Student: The target is nicotinic acid mononucleotide adenyltransferase from Robiginitalea: MKRLILILLIVPGLMLAQQKRDAKLLEDENLIQAVYYHPNGEISQVGTFNLQGQLHGDWISYSENGEKLSMGSYLNGEKDGKWFFWDKGILREVDYEKNLIASVQEWKEGTRLAVNR

The starting binder is a nanobody: QVQLQESGGGLVQPGGSLRLSCAASGDIDSAIFTGWYRQAPGHQRELVAVKLDDDLELYTESVKGRFTISRDNARKMVYLQMNSLKPEDTAVYYCNAVIIVLQPFSVTSLSYWGQGTQVTVSS

The two are predicted to dock like this:
């Protein structure tokens, strides 16, 4: 029943063309999870916030076709650790420390390209 | 853009009540949550209450059962009803709203704060 969610949840007066974001509290973690959608109803971004409203925890973004565009973590509003960006056939790996880029590696079709610090 | 303005603070005796109001302008409907924070002298700003859309409310332990957060979407108002006030509730209270701006490869969190309103509880 892989398409049940798409057709059963989109009816006149119950669900319209674009679903508003979904949010819930993850009580054991003290995090607020949010899910955002593209106009076509596919997930656009999913991630978490701390109770101060800062970006915190893992975040993933998707294209309208469900392909990953970025993936990484925030620590109290700042990008932290390893991030992945998929853009125009290039995978960009970025190491962040408190929003600052520590290193960059790029890959195309499994082949390493130039490395930036 | 969102602008927030608190009101309703003042001096009150222990056991008394106050209702704080937060008037919002701009695109507050995009907020993932709205809330109230407070800061006493010499302390960090702390969460008091948060309301996620219309579905969920969170309170810090010290105010549970005494404070109630509410929202009037038609008037773009956020309220904090404070009952059974104690001297330790003395602080500057700030209204907060968090809005998310989505981009293809990233997300931006925009946090908006009011100027604060003083609440003083003393005998």

How does it sit, numbering each chain sequentially?

Tutor: CDR1 and CDR2 gather around target R21, L25, I32 and F49, with binder D53 salt-bridging R21. The framework meets target L51 and Q52. CDR3 covers target Y36, L55 and L69 and makes backbone hydrogen bonds to Q45, S61, S70 and Y74. Every structure and outcome here is computed rather than measured.

Student: Binder F33 touches target I32 and G53, and F105 rests on target L69, F85 and D87. Which way does F33→Y + F105→L shift affinity?

Tutor: Downward, in the prediction. Y33 trades target I32 for Q52 and a hydrogen bond to L51's backbone. L105 keeps target L69 but loses F85 and D87. Lost packing at either site could be responsible.

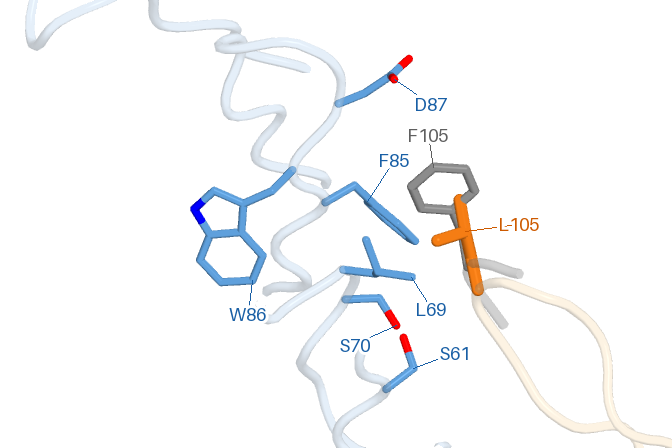
F105→L near target L69, F85 and D87, with the old side chain gray, the new one orange and target residues blue. Each close-up shows one of several predicted models, with close polar atoms joined by dashes; only those that persist from model to model count as bonds in the text.

Student: Binder S109 touches target L55 and hydrogen-bonds to the backbone of G53, which binder F33 also contacts. What does F33→Q + S109→H do to binding?

Tutor: It greatly weakens predicted binding. No reliable pose emerges, so contacts cannot explain why.

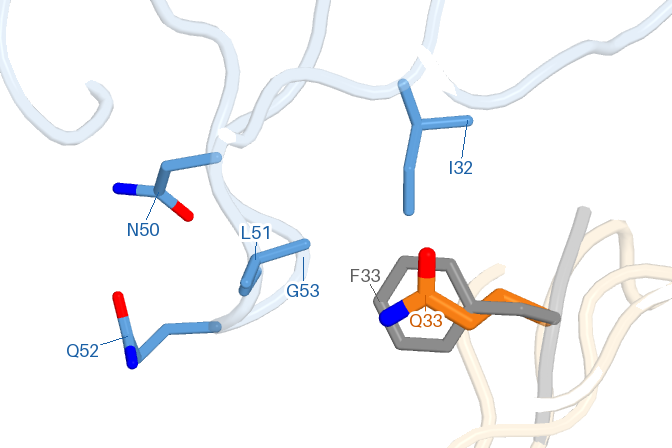
F33→Q laid onto the earlier design's pose, near target I32 and G53.

Student: Binder I32 lies against target R21 and F49, and L58 against target L25. Would I32→A + L58→H raise or lower binding?

Tutor: It is predicted to raise it, making this design the incumbent, the base for further edits. A32 gives up its packing but makes a backbone hydrogen bond to target R21, while H58 spans target L25 and L51. Either gain might account for the improvement.

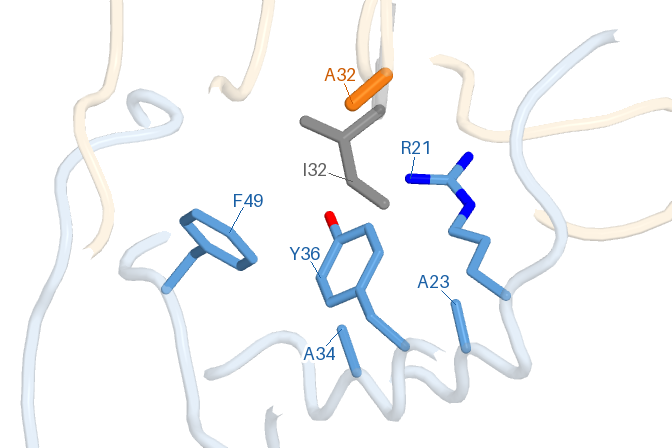
I32→A near target R21 and F49.

Student: Binder P104 has a backbone hydrogen bond to target S61, and S109 meets target G53 and L55. Where does P104→F + S109→R move affinity?

Tutor: Sharply downward, as modelled. F104 reaches target L69, and R109 bonds to the backbones of target Q52 and G53. However, hydrogen bonds to target L51 and Y74 disappear, suggesting that the bulkier residues disturb the fit elsewhere.

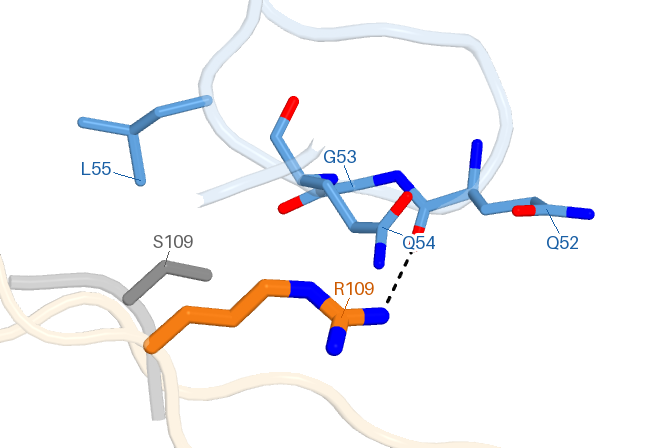
S109→R near target Q52, G53 and Q54.

Student: Binder D27 has no lasting contact, and L52 touches target I32. What does D27→V + L52→K do?

Tutor: It weakens predicted binding greatly. V27 stays unengaged, while K52 lies against target R21 and A23. Lysine and arginine are both positive, so repulsion is a plausible cause.

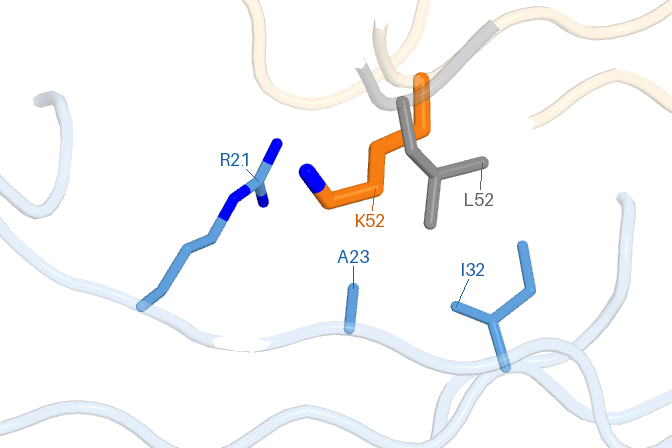
L52→K near target R21, A23 and I32.

Student: From the same two residues, would D27→S + L52→R raise or lower binding?

Tutor: Lower it greatly, the prediction says. S27 makes no lasting contact, R52 again puts positive charge beside target R21, and binder A32 loses its bond to that arginine. This supports repulsion, although both designs also remove binder D27.

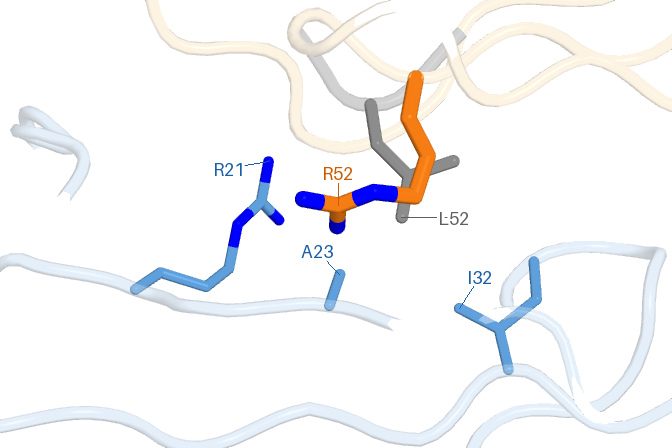
L52→R near target R21, A23 and I32.

Student: Binder F33 now covers target I32, F49 and G53, and F105 still covers target L69, F85 and D87. Which way does F33→V + F105→E shift affinity?

Tutor: Predicted affinity drops steeply. V33 only grazes target G53, and E105 loses the packing on target L69 and D87. Valine may be too short to fill its site, and glutamate may suit a greasy patch beside an aspartate poorly.

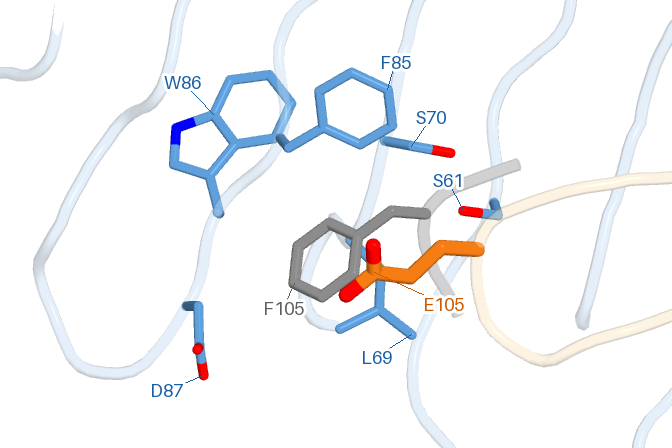
F105→E near target L69, F85 and D87.

Student: Binder V107 touches target L55 and W59, and S109 meets target G53 and L55. What does V107→N + S109→N do to binding?

Tutor: Nothing notable is predicted, so the incumbent stays. The pose shifts, with N107 hydrogen-bonding to target Q45 and N109 to the backbones of target G53 and L55. Lost contacts, including those with target W59 and L25, may offset the new bonds.

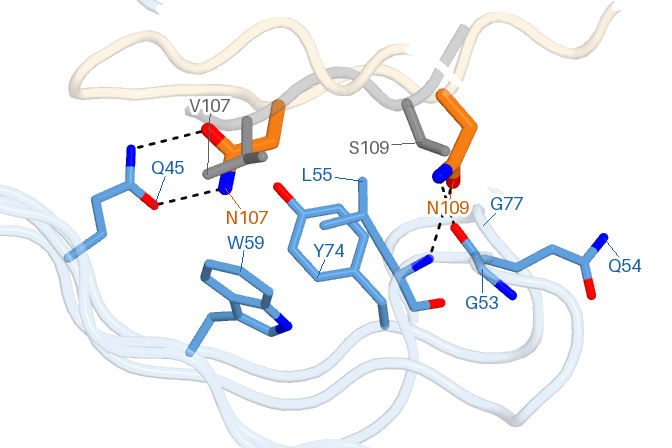
V107→N + S109→N near target Q45, G53, L55 and W59.

Student: Binder A32 has its backbone bond to target R21, and V50 just brushes target L51. Would A32→Q + V50→W raise or lower binding?

Tutor: Neither; expected binding is about the same, and the incumbent remains. In a shifted pose, Q32 leans on target R21, while W50 meets target I32 and bonds to L51's backbone. Binder Y37 and L47 lose their hold on that leucine, so contacts seem merely to be exchanged.

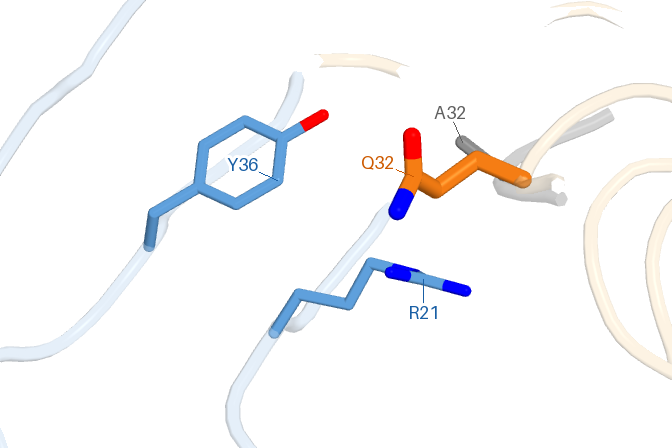
A32→Q near target R21 and Y36.

Student: Binder S30 has no stable partner, while F105 sits on target L69, F85 and D87. Where does S30→D + F105→K move affinity?

Tutor: Upward, by prediction, and this becomes the incumbent. D30 has no stable partner either. K105 keeps target L69 and the backbone bond to S70, adding a hydrogen bond to W86's backbone and a salt bridge with D87. Lysine plausibly fits because its hydrocarbon stem can pack while its charged tip reaches polar partners.

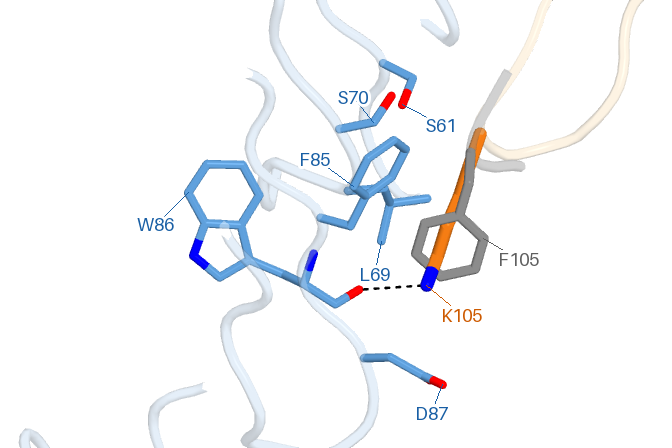
F105→K near target L69, W86 and D87.

Student: In this incumbent, binder A32 only skims target R21, and L52 rests against that same arginine. What does A32→L + L52→I do?

Tutor: It strengthens predicted binding, and both edits are kept. L32 covers target R21 and F49, and I52 meets target I32. Backbone hydrogen bonds also form from binder D30 and A31 to target R21, and from binder P104 to target S61. Better nonpolar packing may steady the loops.

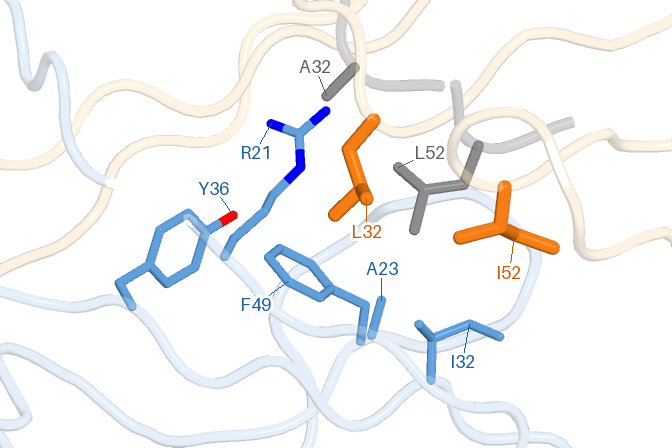
A32→L + L52→I near target R21, I32 and F49.

Student: Binder I100 touches target F49, and S106 has a backbone bond to target Q45. Would I100→W + S106→Y raise or lower binding?

Tutor: Lower it, as modelled. Y106 keeps the backbone bond, and W100 spreads across target R21, F49 and G53. Yet binder D30 and A31 lose their bonds to target R21, and L32 leaves target F49. The large ring may crowd out CDR1.

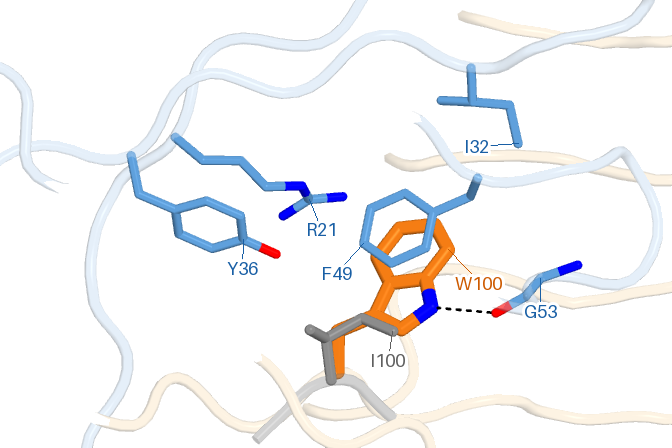
I100→W near target R21, F49 and G53.

Student: Binder L56 now touches target K24, and V107 touches target L55 and W59. Which way does L56→Y + V107→A shift affinity?

Tutor: Predicted affinity rises, giving a new incumbent. Y56 spans target K24 and L25. A107 sheds valine's packing but regains a backbone bond to target Y74, while binder K105 loses its salt bridge. The broader ring may help, or alanine may let the backbone settle; the design cannot separate the two.

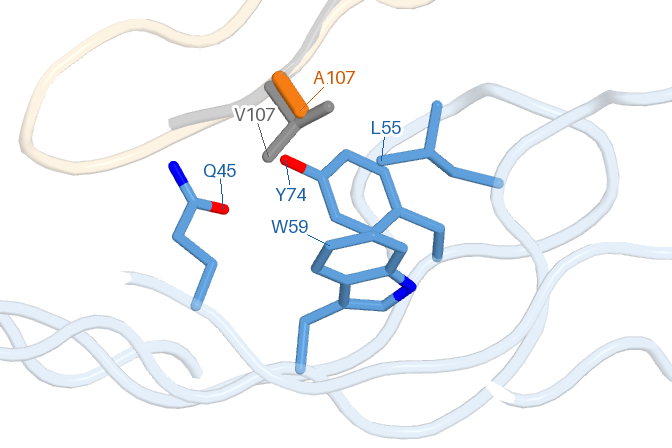
V107→A near target L55, W59 and Y74.

Student: Binder I100 lies on target Y36 and F49. Binder K105 lies on target L69 and F85, bonding to S70 and W86. What does I100→L + K105→Y do to binding?

Tutor: It is predicted to weaken it. L100 adds contacts with target Q19, L55 and W59, so more contacts need not mean a better fit. Y105 retains the packing but loses the bond to target W86, and binder L47 leaves target L51. The cause is unclear.

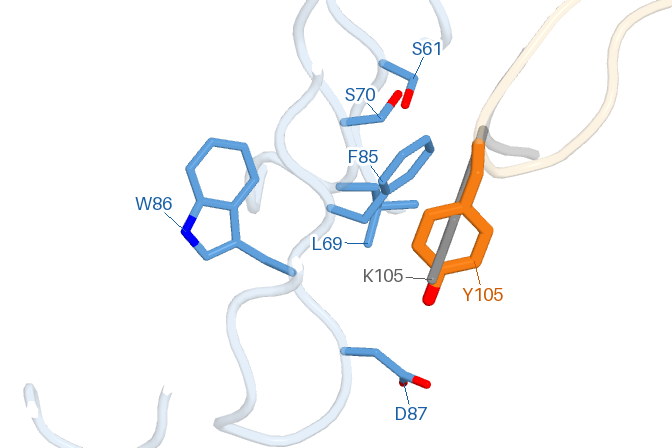
K105→Y near target L69, F85 and W86.

Student: Binder L102 contacts target Q19 and Y36, while T108 hardly reaches target L55. Would L102→Y + T108→K raise or lower binding?

Tutor: Lower it substantially, in the prediction. Y102 keeps target Q19 but trades Y36 for S44 and Q45, K108 remains peripheral, and binder L47 loses target L51. The lost nonpolar packing may matter, though the added charge could too.

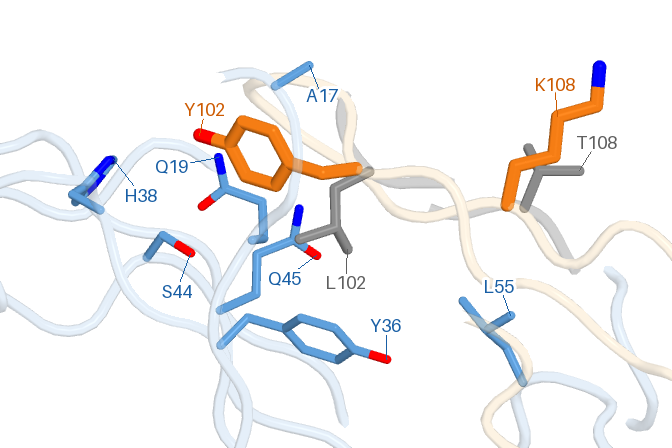
L102→Y + T108→K near target Q19, Y36, Q45 and L55.

Student: Binder V98 sits against target G53, and I100 against target Y36 and F49. Where does V98→P + I100→Y move affinity?

Tutor: Far downward, as computed. P98 nearly loses target G53. Y100 bonds to that glycine's backbone but leaves target Y36, and CDR1's contacts with target R21 rearrange. Proline may distort the start of CDR3, and a large ring may again be awkward at position 100.

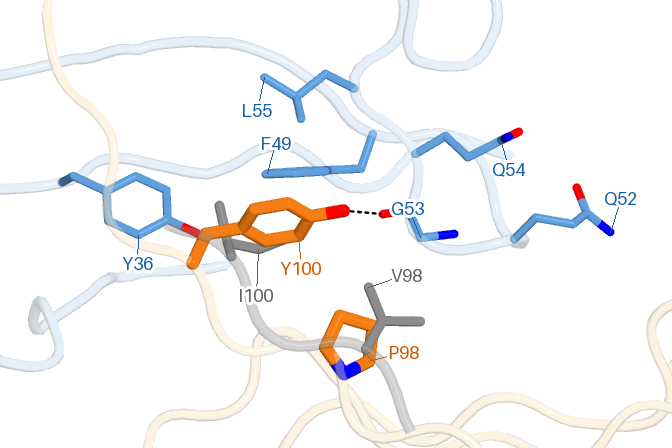
V98→P + I100→Y near target Y36, F49 and G53.

Student: Binder F33 covers target I32, F49 and G53, and K105 meets target L69, S70, F85 and W86. What does F33→L + K105→Y do?

Tutor: Predicted binding holds steady, and the incumbent stays. L33 keeps target I32 and G53, exchanging F49 for Q52. Y105 keeps the packing and this time hydrogen-bonds to target D87. Tyrosine thus seems tolerable, which casts suspicion on the earlier I100→L without proving it responsible.

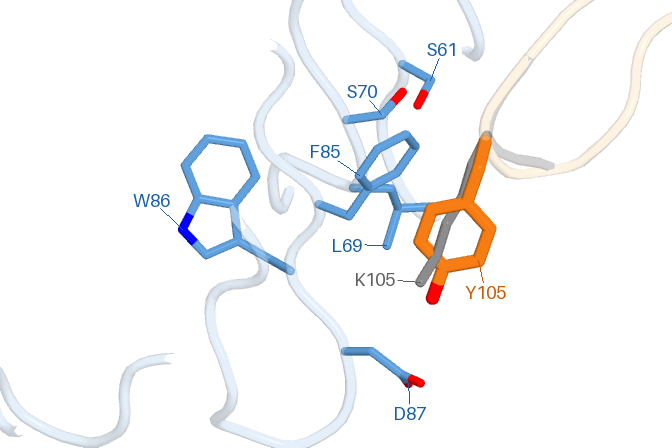
K105→Y near target L69, F85 and D87.

Student: Binder D30 now touches target Q18 and has a backbone bond to R21, while binder S106 has one to target Q45. Would D30→R + S106→D raise or lower binding?

Tutor: Neither, by prediction, so these edits are not kept. R30 preserves both contacts despite the reversed charge. D106 keeps its backbone bond and adds a salt bridge with target K79, whose benefit may be offset by the cost of shedding water.

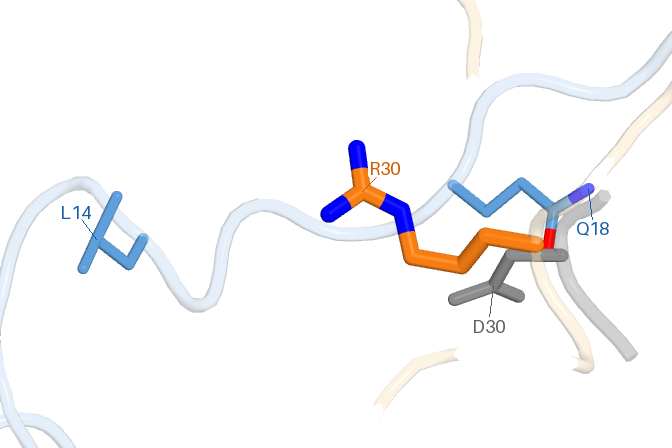
D30→R near target L14 and Q18.

Student: Which design is best overall?

Tutor: The incumbent, carrying S30→D + I32→L + L52→I + L56→Y + L58→H + F105→K + V107→A. It is predicted to bind far better than the start, with a confidently modelled interface.

Its sequence is: QVQLQESGGGLVQPGGSLRLSCAASGDIDDALFTGWYRQAPGHQRELVAVKIDDDYEHYTESVKGRFTISRDNARKMVYLQMNSLKPEDTAVYYCNAVIIVLQPKSATSLSYWGQGTQVTVSS

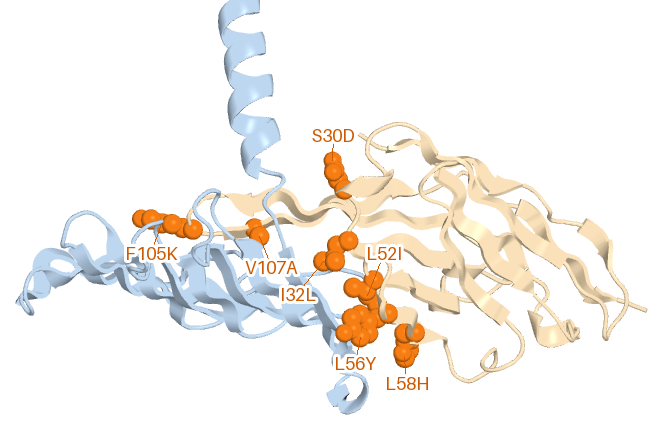
The final complex, with the target pale blue, the binder pale orange and side chains that differ from the start as orange spheres.

Student: What does this target want from a binder?

Tutor: The edits come in pairs, so preferences at single positions are inferences. Around target R21, I32 and F49, the predictions favor nonpolar binder residues: leucine at 32, phenylalanine or perhaps leucine at 33, and isoleucine at 52, with binder D53 supplying the salt bridge. They favor rings at binder 56 and 58, against target K24, L25 and L51.

In CDR3, they favor retaining the aliphatic V98, I100 and L102 against target G53, F49 and Y36. Binder 103 through 107 hold on through backbone hydrogen bonds, and alanine suffices at 107. Position 105 suits a side chain that packs and has a hydrogen-bond donor at its tip, as lysine does, while 109 suits a small polar one.

The predictions disfavor designs with positive charge at binder 52, negative charge at 105, valine or polar residues at 33, proline at 98, large rings at 100 or 102, or bulk at 109. New contacts tend to bring no predicted gain when they displace the existing framework and backbone contacts.